# Replacements in a nanobody directed at Leptospira MepB

The target is the MepB protein of Leptospira.

Target sequence: MNPNIPKLHKILKDFQENVLDPYNVQIENLILEKESSEYGACNFELKNRKIIFRVAKITPTKVGQFVTLWKRDDEGPIRPFDMQDAADSFIIVVYDQNRSGQFIFSKDVLLKKGILTGDKEGKRGFRVYPSWDLPPNPQAEKTQSWQSEYFLENSKNKRTDTNRAKKILNL

Starting nanobody (VHH), numbered sequentially along the chain: QLQLVESGGGLVQAGGSLRLSCTASGSSFLMGWFRQGPGKEREFVAYIQVVFGRTYYADSVKGRFTISRDNAKNTLYLQMNSLKSEDTAVYYCAAGYSLRRRDFNVWGKGTRVTVSS

In silico complex, binder last:
Amino acid sequence: MNPNIPKLHKILKDFQENVLDPYNVQIENLILEKESSEYGACNFELKNRKIIFRVAKITPTKVGQFVTLWKRDDEGPIRPFDMQDAADSFIIVVYDQNRSGQFIFSKDVLLKKGILTGDKEGKRGFRVYPSWDLPPNPQAEKTQSWQSEYFLENSKNKRTDTNRAKKILNL
Amino acid sequence: QLQLVESGGGLVQAGGSLRLSCTASGSSFLMGWFRQGPGKEREFVAYIQVVFGRTYYADSVKGRFTISRDNAKNTLYLQMNSLKSEDTAVYYCAAGYSLRRRDFNVWGKGTRVTVSS
């Protein structure tokens, strides 16, 4: 369990204040995903973009954090997301002690990395490496490297991240 | 499944005040109060958007009723002031998961409010 992770309403309020308020963008049409509500799963809109929102979890024996990223069509089994799903971006929030941040991935990035279903079936979950983690092996280093292009750490100097944040939020 | 338990109903004289409470067992993004008077259809009273705190009221209660929420206790309140006989009703707590649809999918059993003259 992750005892330092806030309740979902606080997580969403923090995201609004830390990331969106500087650009005068509001969370719209917020929906709690009932089946995964205990894991912080929800979706919403930023302007005209559809957002899938998830909260990652620290696992005790591995560096990084794990996030589930799946959906269920009506009565069917769970499946990975694909390009036909109405989702433009995927936001993965991470907390660790006094640090927090979020990954903001586009559909195209997750497709390229095999997380969304394309020619091969995607994944129902994957590991993320925030900037403060020390990857334990070369494959984890490569993973953190590409993920870092989409990561915004809270409490960082806003001026140094302004242009990058604007680009990855597609503002 | 999300469960809602109301309390605080009772008998009160016209012009008086009463505070209703509703404790929720889980997460939601909408919480609100509805009421059903004798021989009437259930009607909207007030709701609050849980995360951002925006509130909405029926015209008949604006200025007299205040909806609020204690996020730590997961408890919804309805402060009812300047009560009138037409406020007599069973009051239901309700919750929903979608701000887009504004659907209230979960309901409490209700608490009775009687306003006497």
């Amino acid at each position: 369990m992750n005892p330092n992770i806030p309740k979902l309403h606080k997580i969403l309020k923090d995201f609004q204040e830390n990331v969106l308020d500087p650009y005068n963008v509001q969370i719209e049409n917020l929906i709690l995903e009932k089946e995964s509500s205990e894991y912080g799963a929800c979706n919403f809109e930023l302007k005209n973009r559809k957002i899938i929102f998830r909260v990652a979890k620290i696992t005790p024996t591995k560096v990084g954090q794990f996030v589930t990223l799946w959906k269920r069509d009506d009565e069917g089994p769970i499946r990975p997301f694909d390009m036909q799903d109405a989702a433009d971006s995927f936001i993965i929030v991470v907390y660790d002690q006094n640090r927090s941040g979020q990954f903001i991935f586009s559909k195209d990035v997750l497709l390229k990395k095999g997380i969304l279903t394309g020619d091969k079936e995607g994944k129902r979950g994957f590991r993320v490496y925030p900037s403060w983690d020390l990857p334990p092996n070369p494959q984890a280093e490569k993973t953190q490297s590409w993920q870092s292009e989409y990561f915004l750490e809270n409490s960082k100097n806003k001026r140094t991240d302004t242009n990058r944040a604007k680009k990855i939020l597609n503002l | 499944q999300l469960q809602l338990v109301e309390s605080g109903g009772g008998l009160v004289q016209a012009g008086g005040s009463l505070r209703l409470s509703c404790t929720a067992s889980g997460s939601s993004f909408l919480m609100g109060w509805f009421r059903q008077g004798p021989g009437k259809e259930r009607e909207f009273v007030a709701y609050i958007q849980v995360v951002f705190g925006r509130t909405y009221y029926a015209d008949s209660v604006k200025g007299r009723f205040t909806i609020s929420r204690d996020n730590a206790k997961n408890t919804l309140y309805l402060q009812m002031n300047s009560l009138k006989s037409e406020d007599t009703a069973v009051y239901y707590c309700a919750a929903g998961y979608s701000l887009r649809r504004r659907d209230f999918n979960v309901w409490g059993k209700g608490t009775r409010v009687t306003v006497s003259s």

All structures and binding outcomes here are computed predictions, not measurements.

## Variant 1: F29->Y, S98->L

The prediction is that F29->Y and S98->L weaken binding relative to the starting design. They add a hydroxyl to an aromatic ring and exchange a small polar side chain for a larger hydrophobic one. Neither design is placed reliably on the target, so contacts cannot explain the difference. The starting design remains the incumbent.

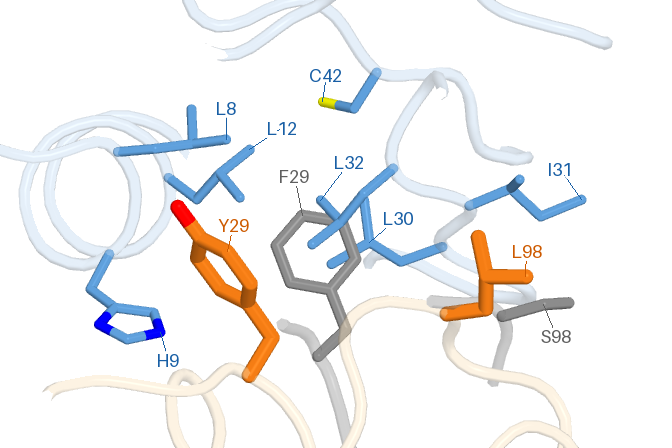
F29->Y and S98->L, with old side chains in gray, new ones in orange, and target residues including L8, H9, L12 and L30 to L32 in blue. The close-ups each come from a single predicted structure, whose polar contacts are dashed; the description keeps to bonds found in a majority of the models.

## Variant 2: S98->G, L99->M, F104->L

Assessed with S98->G, L99->M and F104->L, all in CDR3, the binder is predicted to outperform the incumbent. A defined pose emerges: M99 lies against target N29 and L30 and forms a main-chain hydrogen bond with the latter. G98 grazes target L30 and I31, while L104 makes no lasting contact. Glycine may let the loop approach the target backbone, although no replacement is isolated. All three are carried forward.

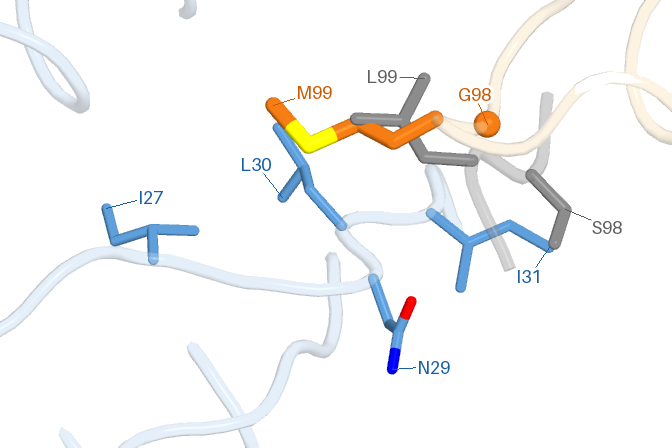
L99->M and S98->G beside target I27, N29, L30 and I31.

## Variant 3: S28->T, G98->S, M99->L

In terms of predicted binding, combining S28->T, G98->S and M99->L is a step backward from the incumbent. T28 keeps the hydrogen bond from its backbone to target H9, L99 reproduces the methionine's contacts, and S98 rests on target I31. Elsewhere, binder F52 gains packing on target L12 and binder R54 on target Q26. However, binder F29 leaves target I31 and binder R100 loses its hydrogen bond to target N29, which may outweigh those gains.

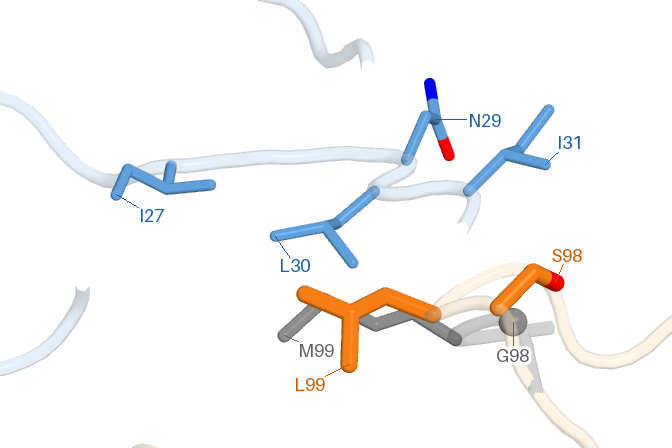
M99->L and G98->S beside target I27, N29, L30 and I31.

## Variant 4: V50->T, L104->I, N105->D

With the incumbent as the baseline, V50->T, L104->I and N105->D greatly lower predicted affinity, and no reliable pose remains. Of the original residues, only V50 steadily touches the target, at H9. A hydroxyl in place of a methyl may spoil that packing, but the other replacements could act indirectly.

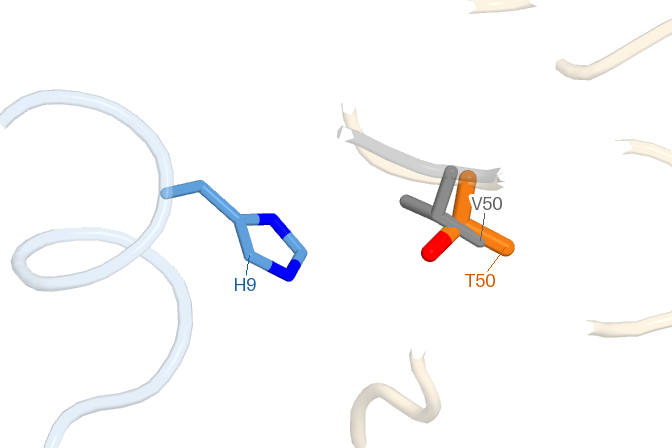
V50->T near target H9, with the variant superimposed on the incumbent's pose.

## Variant 5: F52->V, R100->S

Introducing F52->V and R100->S gives a steep decline in modelled binding. In the incumbent, F52 covers target Q16 and I27, and R100 both packs against and hydrogen-bonds to target N29. The much shorter side chains probably cannot reach these partners, and the binder's placement becomes uncertain.

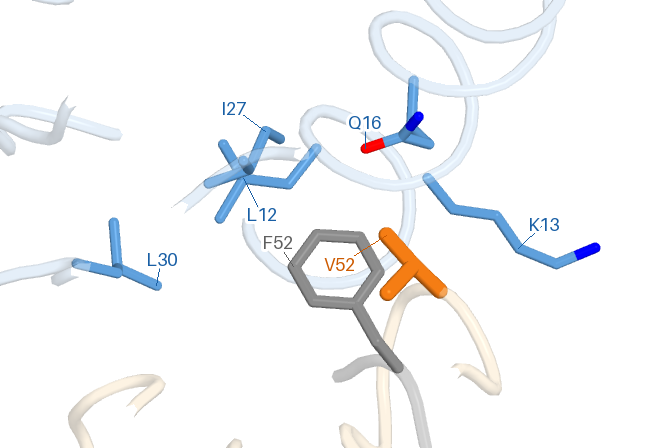
F52->V among target L12, K13, Q16, I27 and L30.

## Variant 6: S27->G, F52->R, Y97->T

The expectation is that S27->G, F52->R and Y97->T weaken binding severely. Binder S27 ordinarily sits against target I5 and P6, while Y97 contacts target I5 and L32 and pairs its backbone with that of the latter. Losing the rings at 52 and 97 plausibly removes important nonpolar packing, though there is no dependable pose to confirm it.

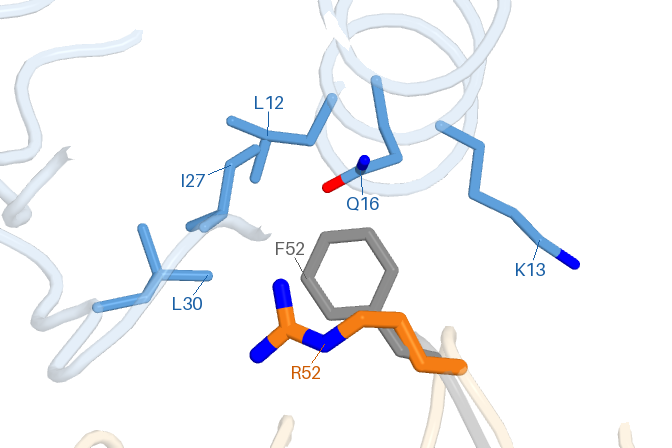
F52->R overlaid on the incumbent's pose, near target L12, Q16 and I27.

## Variant 7: F29->I, F52->M, Y97->L

Evaluated with F29->I, F52->M and Y97->L, the binder is predicted to fall far short of the incumbent. Binder F29 normally nestles between target helix residues I5, L8 and H9 and target loop residues L30 to L32. Every new side chain is hydrophobic, yet the defined pose disappears, suggesting that aromatic size or shape matters at one or more of these positions.

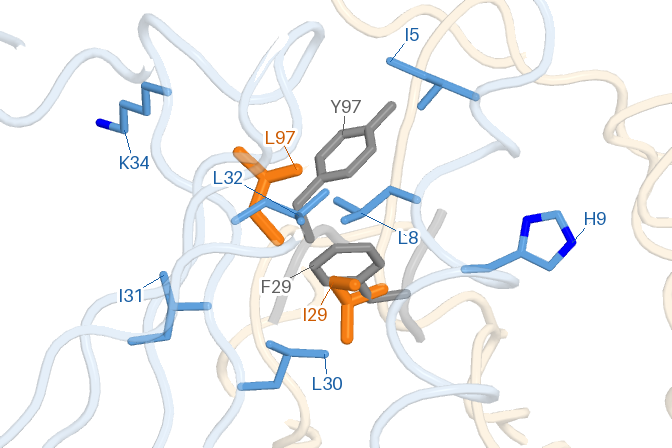
F29->I and Y97->L near target I5, L8, H9 and L30 to L32.

## Variant 8: S27->I, M99->I

For modelled binding, S27->I with M99->I is a large step backward, leaving no settled pose. Isoleucine branches close to the backbone. It may crowd target I5 and P6 where serine fits, or follow target N29 and L30 less easily than flexible methionine.

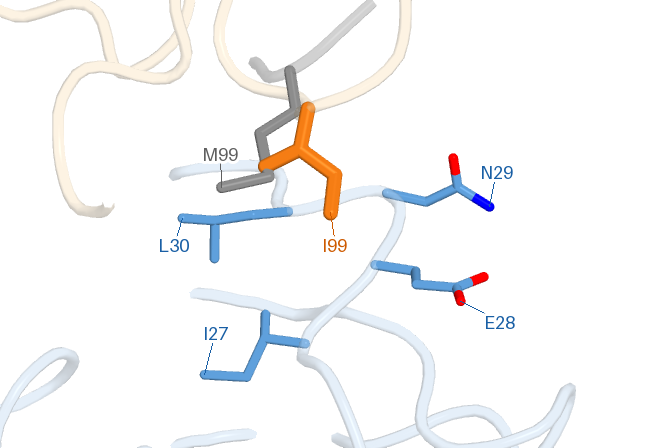
M99->I beside target I27, E28, N29 and L30.

## Variant 9: S27->L, S28->N, R54->Y

Relative to the incumbent, S27->L, S28->N and R54->Y sharply reduce computed affinity. Binder R54 forms a salt bridge with target E28 and hydrogen bonds with target Q26 and the backbone of target I27. Tyrosine cannot supply that charge, and larger residues at 27 and 28 may fit poorly against the target helix. Either could account for the loss of a clear pose.

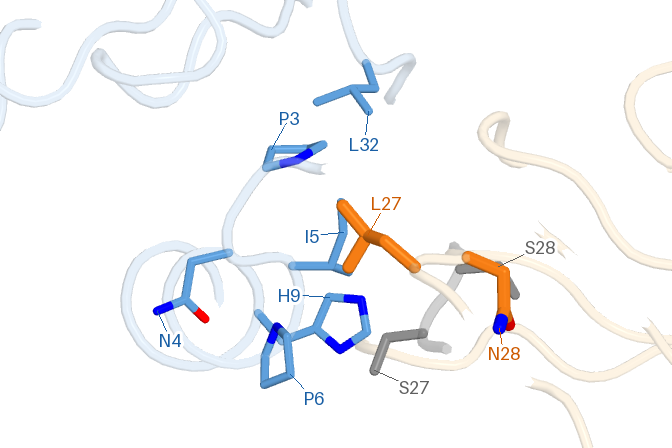
S27->L and S28->N overlaid on the incumbent's pose, near target I5, P6 and H9.

## Variant 10: F29->N, V51->Y, R100->L

Introducing F29->N, V51->Y and R100->L produces a large drop in predicted binding, with no trustworthy placement. A polar amide replaces the ring in the hydrophobic patch, a bulky ring replaces the valine touching target H9, and leucine cannot make arginine's hydrogen bond to target N29. Any of these may contribute.

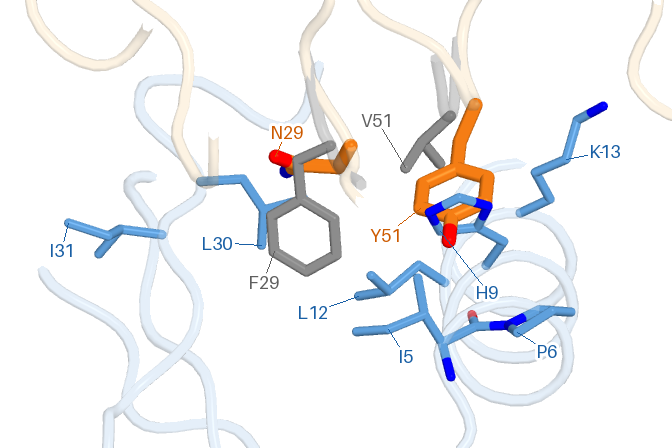
F29->N and V51->Y superimposed on the incumbent's pose, near target I5, H9, L12 and L30.

## Variant 11: M99->G, D103->N

M99->G and D103->N are expected to weaken binding greatly, and the pose is unresolved. Glycine removes the side chain lying on target N29 and L30 and may loosen the backbone pairing there. D103 only brushes target I31, although a role for its charge is not excluded.

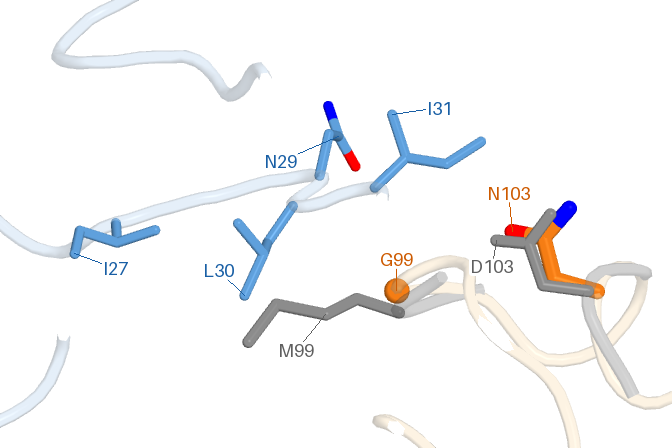
M99->G and D103->N overlaid on the incumbent's pose, beside target I27, N29, L30 and I31.

## Variant 12: F29->Y, V51->S

Assessed with F29->Y and V51->S, the binder is predicted to underperform the incumbent by a wide margin and docks ambiguously. The tyrosine hydroxyl may be hard to bury among the target's leucines, consistent with variant 1. Serine also offers target H9 less nonpolar surface than valine does.

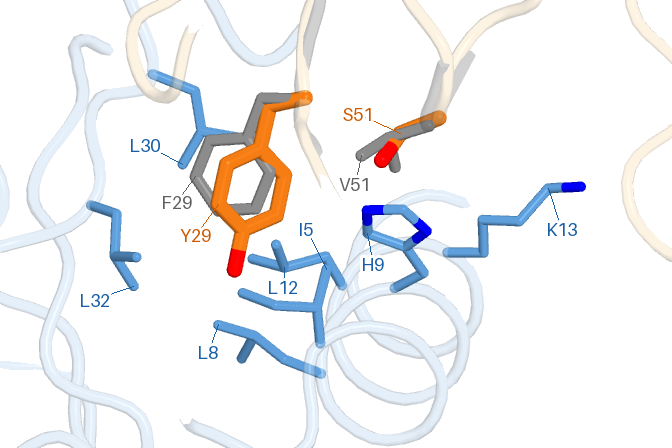
F29->Y and V51->S laid over the incumbent's pose, near target L8, H9, L12, L30 and L32.

## Variant 13: S28->N, R54->F, Y97->F

In terms of computed binding, S28->N, R54->F and Y97->F together are a major setback, with no secure pose. Phenylalanine at 54 cannot form the salt bridge to target E28, a plausible cost. The effects of enlarging S28 near target H9 and removing the Y97 hydroxyl cannot be separated from it.

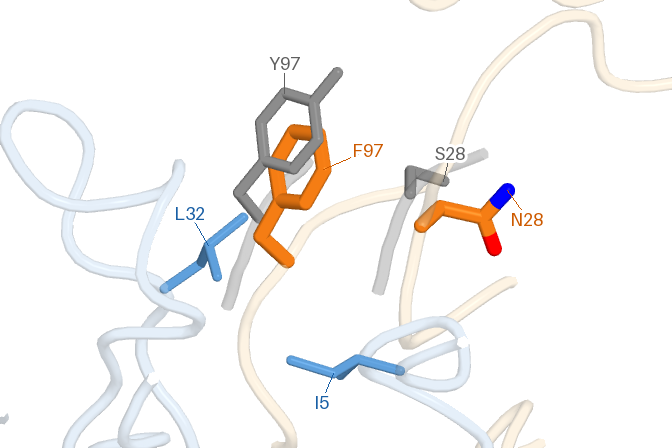
Y97->F and S28->N with target I5 and L32.

## Variant 14: Y97->F, M99->L

Against the incumbent baseline, Y97->F and M99->L lower predicted affinity drastically. Both are conservative, yet the binder loses its defined position. Because L99 preserves the contacts with target N29 and L30 in variant 3, suspicion falls on the missing Y97 hydroxyl or on the combination. The incumbent's contacts show no target partner for that hydroxyl.

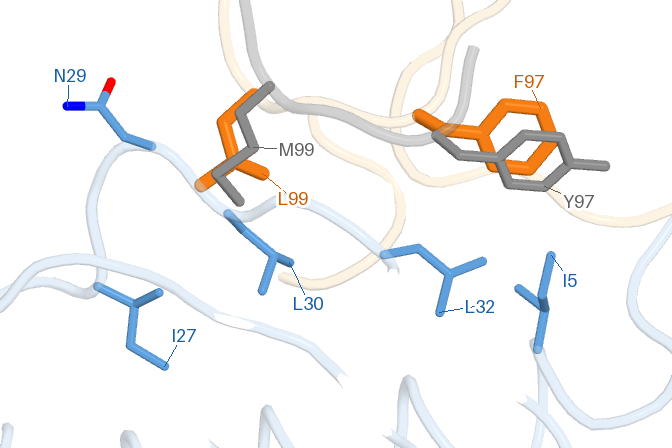
Y97->F and M99->L near target I5, N29, L30 and L32.

## Variant 15: Q49->E, G98->S, M99->F

Introducing Q49->E, G98->S and M99->F brings a pronounced decline in expected binding and an indeterminate pose. Q49 has no persistent target contact, whereas G98 and M99 run along target N29 to I31. Added bulk there may obstruct the close approach of the two backbones.

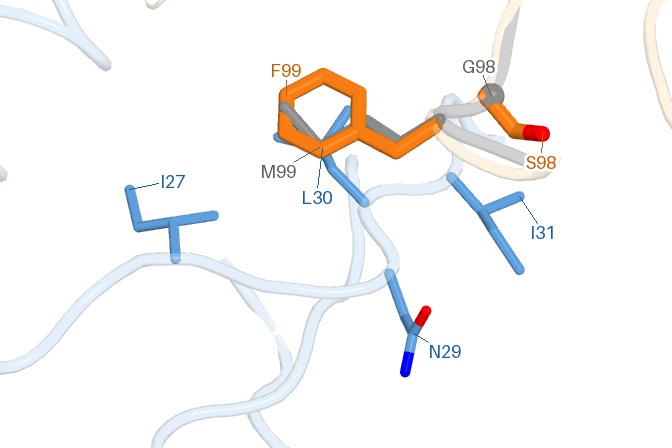
M99->F and G98->S beside target I27, N29, L30 and I31.

## Variant 16: S27->T, Y97->F, G98->R

The prediction is that S27->T, Y97->F and G98->R weaken binding substantially, with no convincing placement. Arginine puts a long, charged side chain where glycine skims hydrophobic target L30 and I31, probably a poor match. The extra methyl near target I5 and P6 and the absent Y97 hydroxyl may also matter.

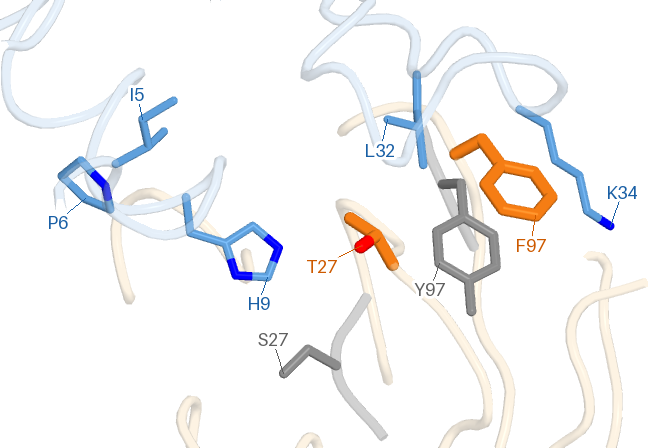
Y97->F and S27->T near target I5, P6, H9 and L32.

## Variant 17: G98->S, M99->F

Evaluated with G98->S and M99->F, the binder is predicted to perform far below the incumbent, again without a firm pose. This is variant 15 without Q49->E, so the CDR3 pair suffices for a large loss. Since S98 with L99 retains a pose in variant 3, the rigid ring at 99 is the likelier obstacle.

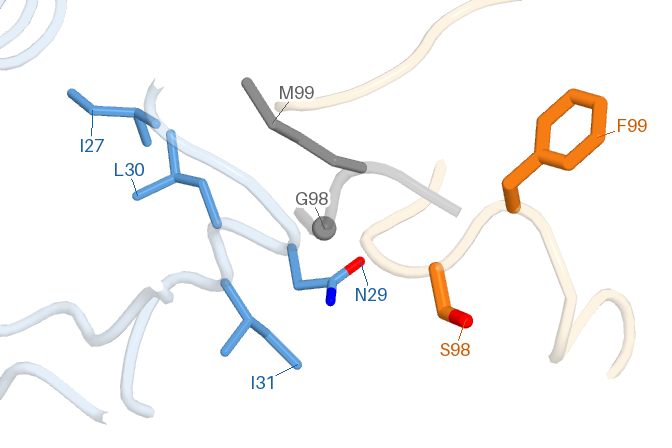
M99->F and G98->S superimposed on the incumbent's pose, beside target I27, N29, L30 and I31.

## Variant 18: Q49->E, N105->D

In terms of predicted binding, Q49->E with N105->D is a large improvement over the incumbent. Each converts an amide to a similarly sized carboxylate, and neither position steadily touches the target before or after. Elsewhere, binder F29 trades target I31 for L12, binder M99 trades target N29 for I27, and binder R54 loses its hydrogen bond to target Q26.

The added negative charge may alter loop conformation or longer-range electrostatics, but direct contacts do not explain the gain. Neither replacement can be credited alone, and each also appears in a much poorer design (variants 15 and 4). Both are carried forward.

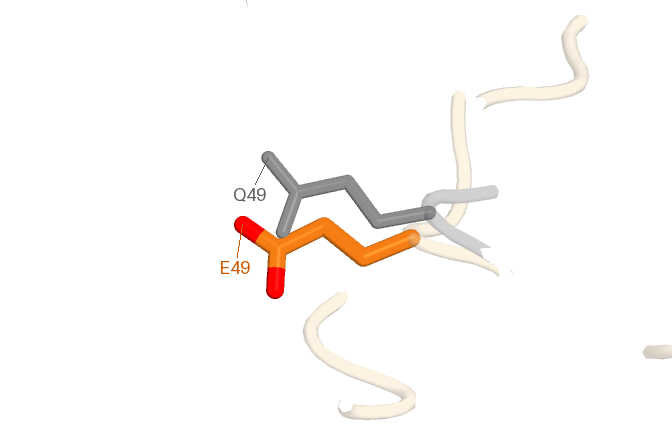
Q49->E, with no target residue near enough to be drawn.

## Final design: Q49->E, S98->G, L99->M, F104->L, N105->D

Variant 18 is the best design overall, with a confidently modelled interface and far better predicted binding than the starting nanobody.

Final sequence: QLQLVESGGGLVQAGGSLRLSCTASGSSFLMGWFRQGPGKEREFVAYIEVVFGRTYYADSVKGRFTISRDNAKNTLYLQMNSLKSEDTAVYYCAAGYGMRRRDLDVWGKGTRVTVSS

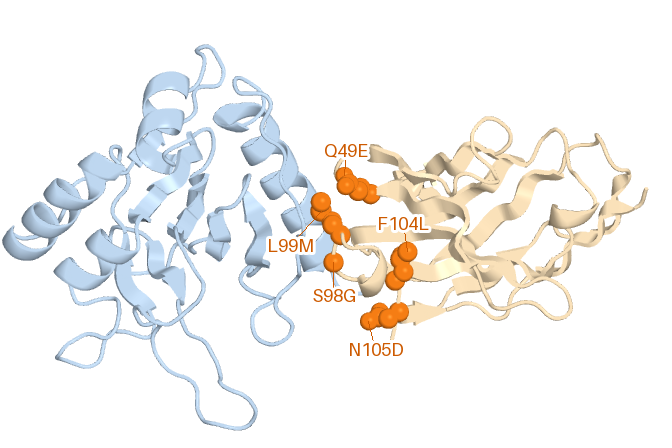
The whole final complex, with the target in pale blue, the binder in pale orange, and side chains that differ from the start as orange spheres.

The predictions favor a binder that spans the target helix from I5 to Q16 and the adjacent loop from I27 to L32, with aromatic residues on the hydrophobic surface. Binder F29 contacts target L8, H9, L12, L30 and L32; F52 covers target L12, Q16 and I27; and Y97 lies on target I5 and L32. In CDR3, Y97 and M99 form main-chain hydrogen bonds with target L32 and L30, respectively, and the favored arrangement has glycine at 98 and a flexible hydrophobic side chain at 99.

Around this core, the predictions favor small serines at binder positions 27 and 28, valines at 50 and 51 against target H9, a positive R54 opposite target E28, and a long R100 along target N29. Acidic residues at 49 and 105 are favored as a pair, despite making no lasting target contact.

They disfavor designs that remove or alter the aromatic residues, enlarge positions 27, 28 or 98, put glycine, isoleucine or phenylalanine at 99, or give up the interface arginines. Because every variant combines replacements, these preferences for individual positions remain inferences.